The starting design is a 90-residue minibinder modelled against the bacterial Ycf40 protein, which it meets mainly through its first and fourth helices.

The target sequence, possibly one domain of the protein, is: MVETVRVNGEERTFAPGTTVSAMLAQLALEPRLLVIERNGDILHRQDWEQTTVAPGDRFEIVTVVGGG

The starting binder sequence is: DLIDLTKASPEVRANNEKLLQKILRHLKKHGVSEELRNELTENFERMLEGTASVGEMKRFIERVGKESAEGKRAATAFLEVMMFLHEHLQ

Folding the sequences together gives this model.
């Protein structure tokens, strides 16, 4: 089973139970240098470890040091 | 303490402008006044000039919080990333 979500407009799949922190690591993103919107709202960094991705989630990840 | 983004490349500056626009949309969505939204833009400009103060930004964020708790959280997220970016660029 996989969880299908969108990240910056592209479909991505993750194992059930994947946290937002784990998602960032799998995408090789530096968590200090980005902001995440989840389903149109800012997902604050103190919540990333305790938030799991859900089917149909839409993430907009904005990085500030390259690859806009 | 200062937030000094003067060493940011054009690509980094563009990425930060994109982030700023997302934060501003979020503030507007949650009822933060145009006055404070414009002030955030001015604070970002000072960061690009190397003259922005962390203390002034924290006081600004408290003023945002009086209008919107969600706005305060968004502005805080922005400041946190700007402080990390400052460290990254040094």
């Amino acid at each position: 089973m996989v969880e299908t979500v969108r990240v910056n407009g592209e479909e991505r799949t993750f194992a059930p139970g994947t946290t937002v922190s784990a998602m960032l690591a799998q995408l090789a993103l530096e968590p200090r240098l980005l902001v995440i919107e989840r389903n149109g709202d800012i997902l604050h960094r103190q919540d990333w470890e305790q938030t799991t991705v859900a089917p149909g989630d839409r993430f907009e990840i904005v990085t500030v040091v390259g690859g806009g | 303490d200062l937030i000094d983004l003067t060493k940011a490349s054009p690509e980094v500056r563009a990425n930060n402008e994109k982030l700023l626009q997302k934060i501003l949309r979020h503030l507007k969505k949650h009822g933060v006044s145009e006055e404070l939204r414009n002030e955030l833009t001015e604070n970002f400009e000072r960061m690009l000039e190397g003259t922005a103060s962390v203390g002034e930004m924290k006081r600004f964020i408290e003023r945002v919080g009086k209008e919107s708790a969600e706005g305060k959280r968004a502005a805080t997220a922005f400041l946190e990333v700007m402080m990390f970016l400052h460290e990254h660029l040094q």

Along binder helix 1, Val12, Asn15, Asn16 and Leu19 cover a hydrophobic patch formed by target Val35, Val62, Val64 and Val65, while binder Lys22 and Lys29 pair with target Glu37 and Asp41. Helix 4 sets Val81, Leu85 and His88 against the same patch and target Leu33, and its Glu80 and Phe84 meet target Arg45 and Arg32, respectively. All structures and effects on binding here are computational judgments, not measurements. Each step makes one replacement in the incumbent, the best binder design up to that point.

Serine in place of His26, in helix 1, is predicted to leave stability about the same, and the incumbent stands. The histidine lies against target Asp41 and Ile42, whereas serine only grazes Ile42. New contacts elsewhere, including a hydrogen bond from binder Asn15 to the backbone of target Val65, may offset the loss.

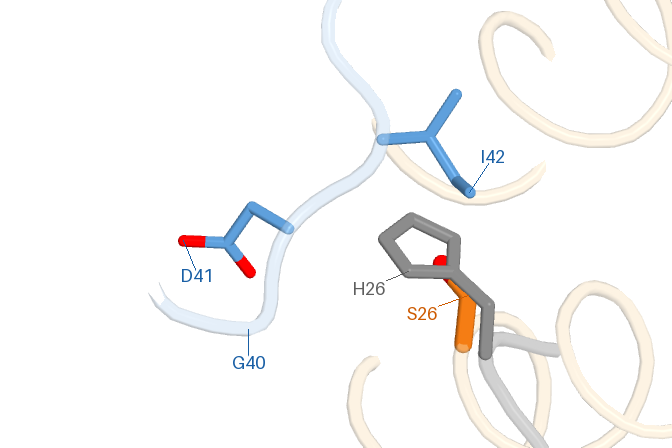
Serine (orange) in place of binder His26 (gray), with target Gly40, Asp41 and Ile42 in blue. Throughout, dashed lines are the polar contacts of just the one model drawn; some don't hold up in repeat predictions, and the text doesn't count them.

With leucine in place of Phe84, in helix 4, the design is expected to be a weaker binder and is set aside. Both side chains rest against target Arg32, but binder Glu80 loses its salt bridge to target Arg45, and binder Asn15 and Leu19 come away from target Val64. The flat ring may seat the binder in a way that a branched side chain cannot.

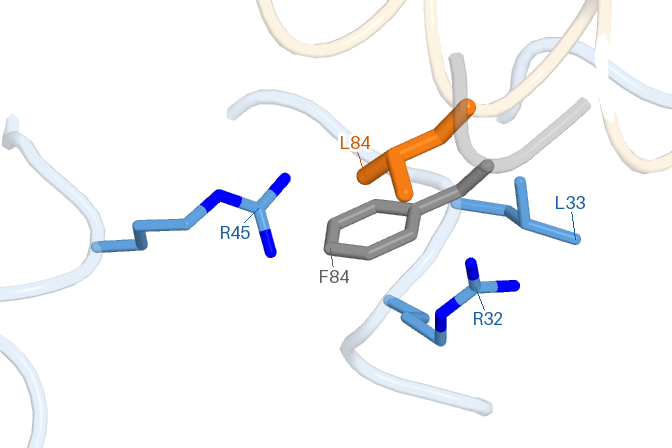
Leucine in place of binder Phe84, with target Arg32, Leu33 and Arg45.

Leucine in place of Lys18, in helix 1, has little predicted effect on affinity and is not kept. The lysine only brushes target Val62, and leucine finds no lasting partner, so the added hydrophobic surface apparently goes unused.

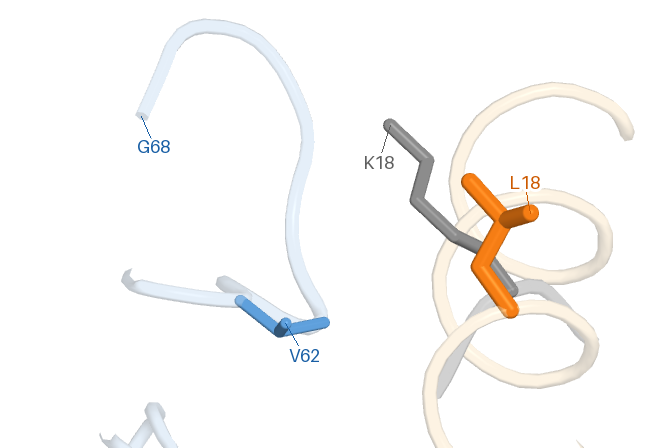
Leucine in place of binder Lys18, with target Val62 and Gly68.

The next step, glutamate in place of Val12 in helix 1, is predicted to destabilize the complex, so valine stays. Glutamate keeps valine's contact with target Val65 and also reaches Gly66. Although other contacts form, binder Asn15 and Asn16 lose their packing against target Val64, and Asn16 its backbone hydrogen bond there. The cost may lie in this rearrangement more than in the charge itself.

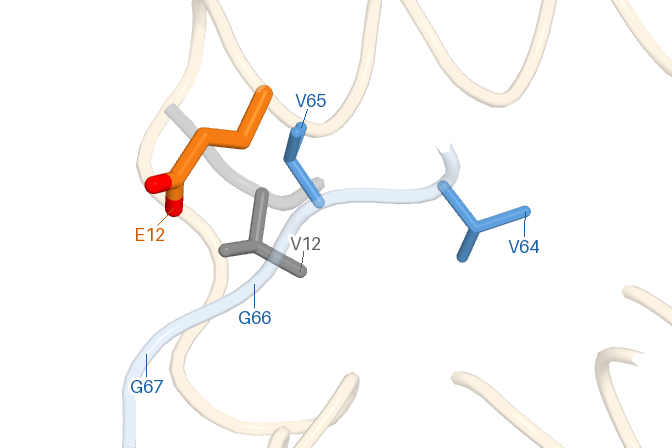
Glutamate in place of binder Val12, with target Val64, Val65, Gly66 and Gly67.

Arginine in place of Lys22, in helix 1, is predicted to stabilize the complex, and this variant becomes the incumbent. Lysine lies on target Val62 and forms a salt bridge with Glu37. Arginine preserves both interactions, presses against Glu37 and adds a bridge to target Glu60. Its broad guanidinium group can engage neighbouring carboxylates together, which plausibly outweighs the contact lost between binder His88 and target Val65.

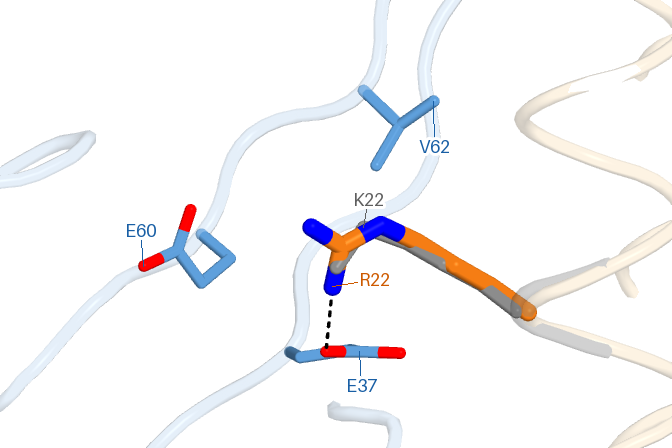
Arginine in place of binder Lys22, with target Glu37, Glu60 and Val62.

Methionine in place of Arg25, a turn further along, is expected to reduce affinity and is dropped. The arginine has no persistent target contact, and methionine only skims target Glu37. The binder nevertheless shifts, making new contacts but drawing its Asn15 and Asn16 off target Val64 and its Leu19 off target Val35. A residue outside the interface may thus influence how the helix sits.

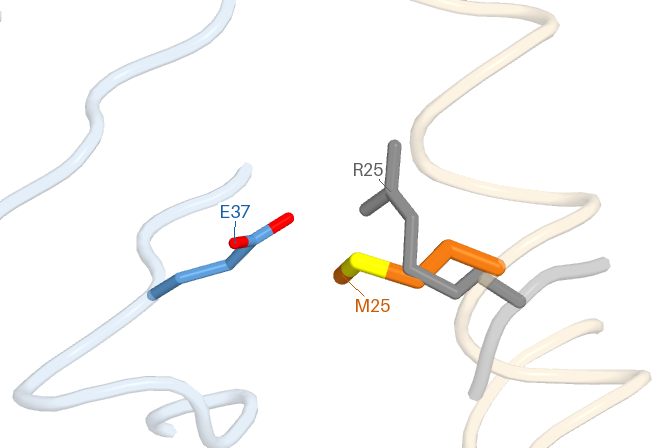
Methionine in place of binder Arg25, with target Glu37.

Glutamine in place of Glu11, early in helix 1, leaves predicted stability essentially unchanged, and glutamate remains. Either residue makes only glancing contact with the target's glycine tail, suggesting that the charge contributes little.

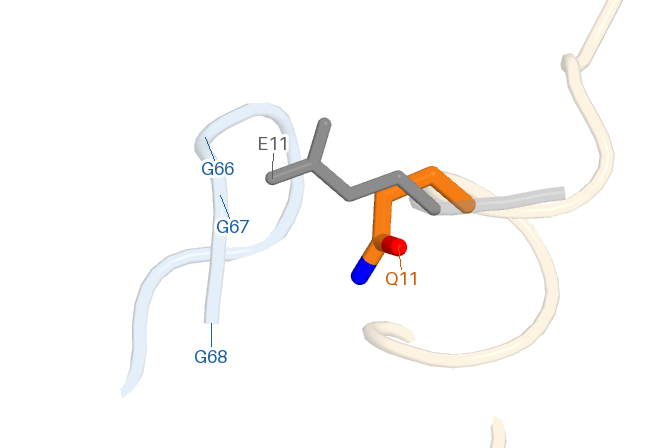
Glutamine in place of binder Glu11, with target Gly66, Gly67 and Gly68.

Methionine in place of Phe84 is predicted to destabilize the complex, and the incumbent holds. The ring's packing against target Arg32 gives way to faint contact with Arg32 and Arg45. The binder moves, bringing its Ala77 and Phe78 onto target Ile42 while helix 1 loses contacts with target Val35 and Val64. Together with the leucine result, this suggests that hydrophobicity alone is insufficient here.

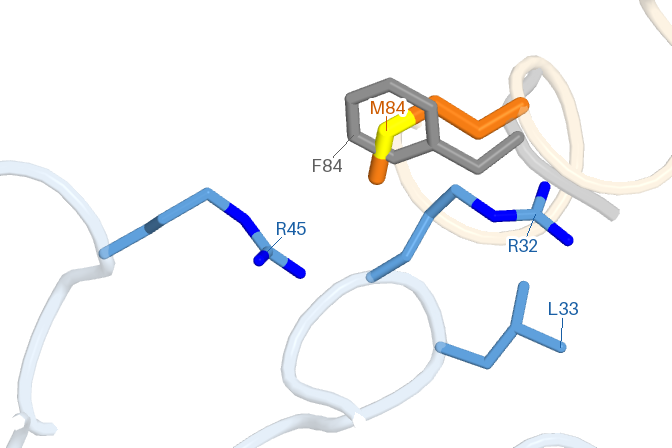
Methionine in place of binder Phe84, with target Arg32, Leu33 and Arg45.

Serine in place of Asn16, in helix 1, is expected to enhance affinity and is carried forward with Arg22. Asparagine sits against target Val64, which the smaller serine scarcely reaches. Less polar bulk beside a hydrophobic patch could help, but no new contact explains the gain.

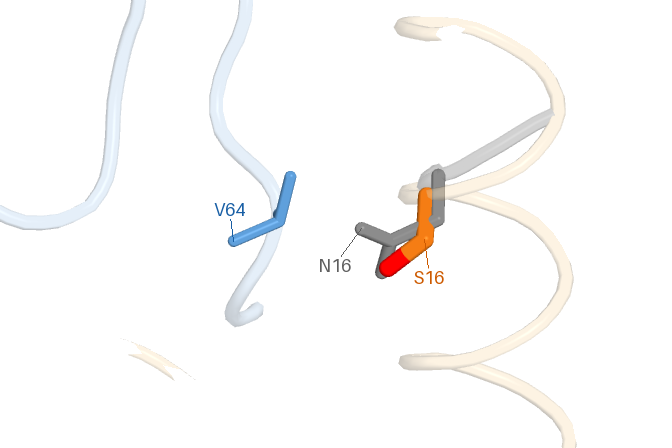
Serine in place of binder Asn16, with target Val64.

With aspartate in place of Leu85, in helix 4, the design is expected to be a far weaker binder, and leucine is retained. Both residues lie against target Val64, so the contact survives while its chemistry changes. The likely penalty is that of stripping water from a carboxylate and holding it against a nonpolar surface that offers no compensating charge.

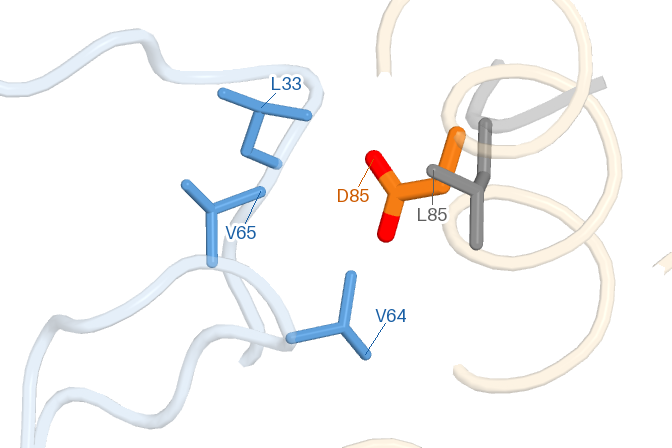
Aspartate in place of binder Leu85, with target Leu33, Val64 and Val65.

Isoleucine in place of Ala74, also in helix 4, is predicted to stabilize the complex and joins Ser16 and Arg22 in the incumbent. Like alanine, it makes only light contact with target Ile42 and His44. The larger nonpolar side chain may fill space there, though the contacts themselves do not account for the improvement.

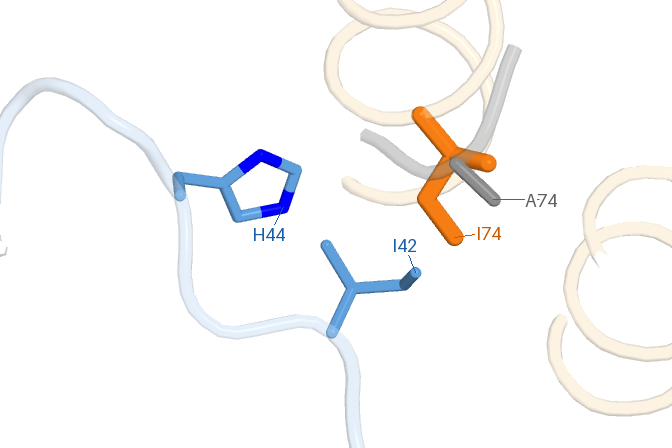
Isoleucine in place of binder Ala74, with target Ile42 and His44.

Glutamate in place of the adjacent Arg73 is expected to leave affinity much as it is, and is not adopted. Both residues lean on target His44, and arginine's salt bridge to target Asp47 is exchanged for a hydrogen bond to Gln46. This polar surface appears to offer a partner for either charge.

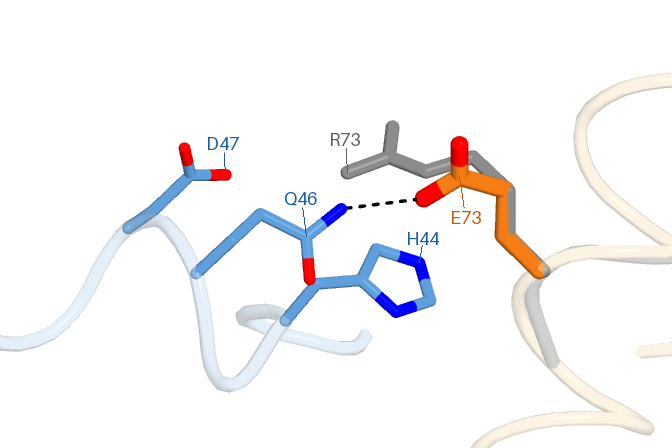
Glutamate in place of binder Arg73, with target His44, Gln46 and Asp47.

Asparagine in place of Lys29, late in helix 1, is predicted neither to stabilize nor to destabilize the complex appreciably, so lysine stays. Lysine bonds to the backbone of target Gly40 and pairs with Asp41, while asparagine sustains neither interaction. Competition from water may make these bonds worth little.

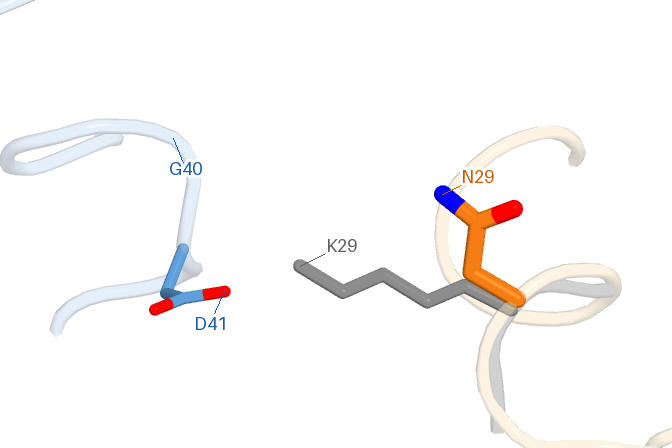
Asparagine in place of binder Lys29, with target Gly40 and Asp41.

Glutamine in place of Glu80, in helix 4, gives a binder of similar expected strength, and the incumbent is unchanged. The salt bridge to target Arg45 dwindles to a slight contact. This suggests that losing the same bridge is not, alone, what penalizes leucine at binder position 84.

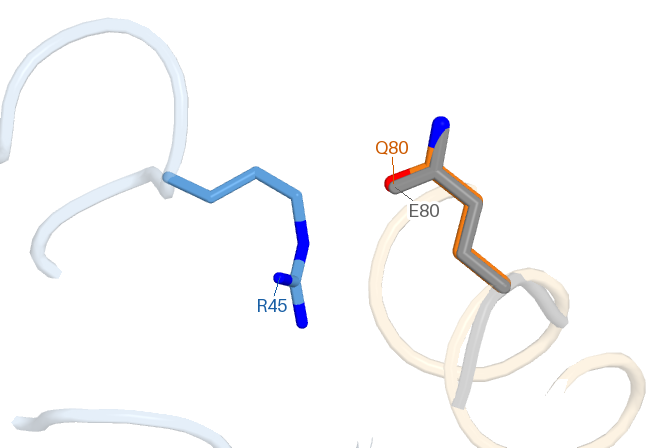
Glutamine in place of binder Glu80, with target Arg45.

Methionine in place of Leu19, midway along helix 1, makes no clear difference to predicted affinity and is not carried forward. Leucine nestles among target Val35, Val62 and Val64, and methionine keeps these neighbours while extending to Leu34 and Thr63. The wider reach may be balanced by the cost of ordering a more flexible side chain.

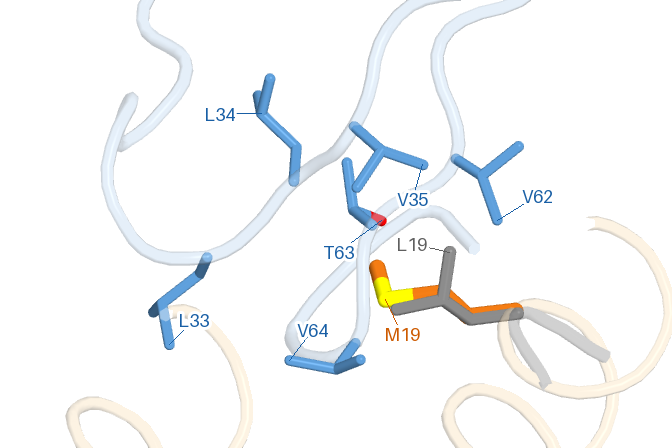
Methionine in place of binder Leu19, with target Leu33 to Val35 and Val62 to Val64.

Another step puts glutamate in place of Val12, now in the design carrying Ser16, Arg22 and Ile74. Predicted stability is about the same, and valine is kept. Either residue contacts target Val65, although binder His88 loses its own contact there. The earlier losses at target Val64 do not recur, so the effect of this replacement seems to depend on its surroundings.

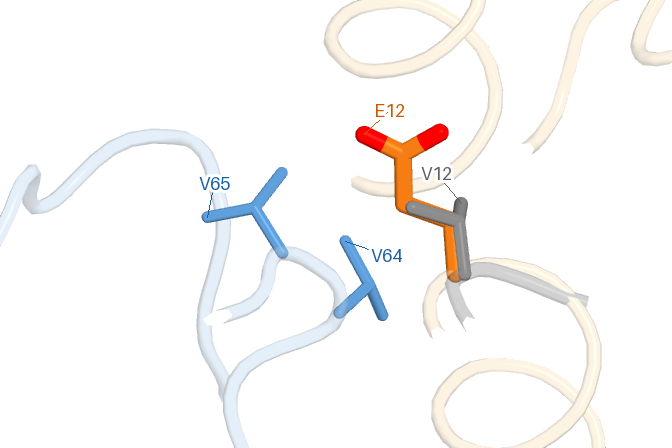
Glutamate in place of binder Val12, with target Val64 and Val65.

Aspartate in place of Glu11 is expected to be roughly neutral for affinity, leaving the incumbent as it is. Shortening the side chain removes a marginal contact with target Gly66. As with glutamine, little appears to depend on this position.

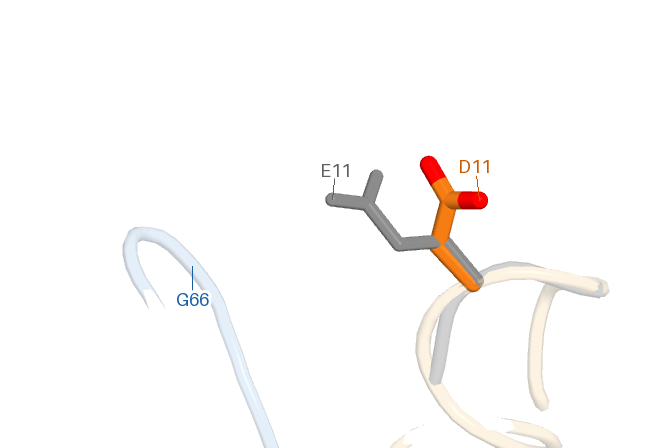
Aspartate in place of binder Glu11, with target Gly66.

Tyrosine in place of His26 is expected to reduce affinity, so histidine remains. In the incumbent, histidine hydrogen-bonds to target Glu37 and fits against Glu37, Asp41 and Ile42. Tyrosine keeps all but the Asp41 contact, while binder Arg22 loses its packing against target Glu37. Since serine is tolerated in the starting design, excess bulk is a likelier cause than a strict need for histidine.

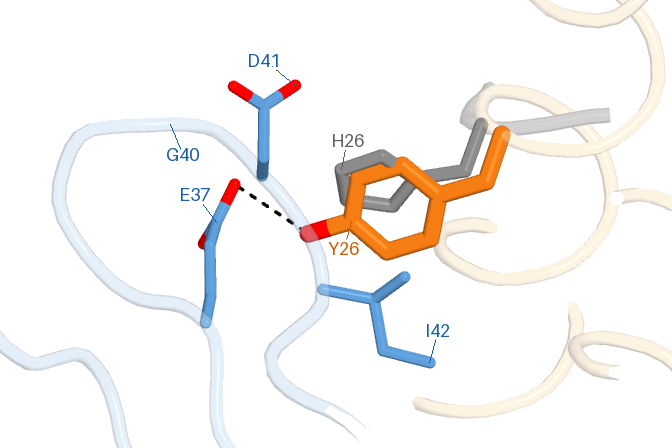
Tyrosine in place of binder His26, with target Glu37, Gly40, Asp41 and Ile42.

The best design overall carries serine in place of Asn16, arginine in place of Lys22 and isoleucine in place of Ala74. It is expected to be a far stronger binder than the starting design, and its interface is predicted with confidence.

Its sequence is: DLIDLTKASPEVRANSEKLLQRILRHLKKHGVSEELRNELTENFERMLEGTASVGEMKRFIERVGKESAEGKRIATAFLEVMMFLHEHLQ

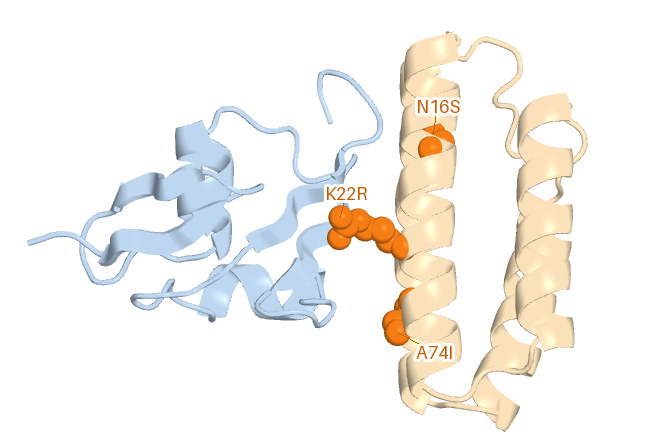
The final complex, with the target in pale blue, the binder in pale orange and the side chains of binder Ser16, Arg22 and Ile74 as orange spheres.

The predictions favor a binder that covers target Leu33, Val35, Val62, Val64 and Val65 with a largely nonpolar face, built on leucine or methionine at binder position 19, valine at 81 and leucine at 85. Around this core they favor phenylalanine at 84 against target Arg32, arginine at 22 beside target Glu37, a small serine at 16, and isoleucine at 74 near target Ile42 and His44. Histidine suits binder position 26, while positions 11, 18, 29, 73 and 80 tolerate the replacements tried, even where a salt bridge disappears.

The predictions argue most strongly against a negative charge at binder position 85. They also disfavor leucine or methionine at 84, tyrosine at 26 and methionine at 25, and they make glutamate at 12 a risk that depends on context. Several of the variants predicted to be weaker loosen helix 1 from target Val64 while gaining contacts elsewhere, which suggests that keeping this patch well covered matters more than adding contacts around it.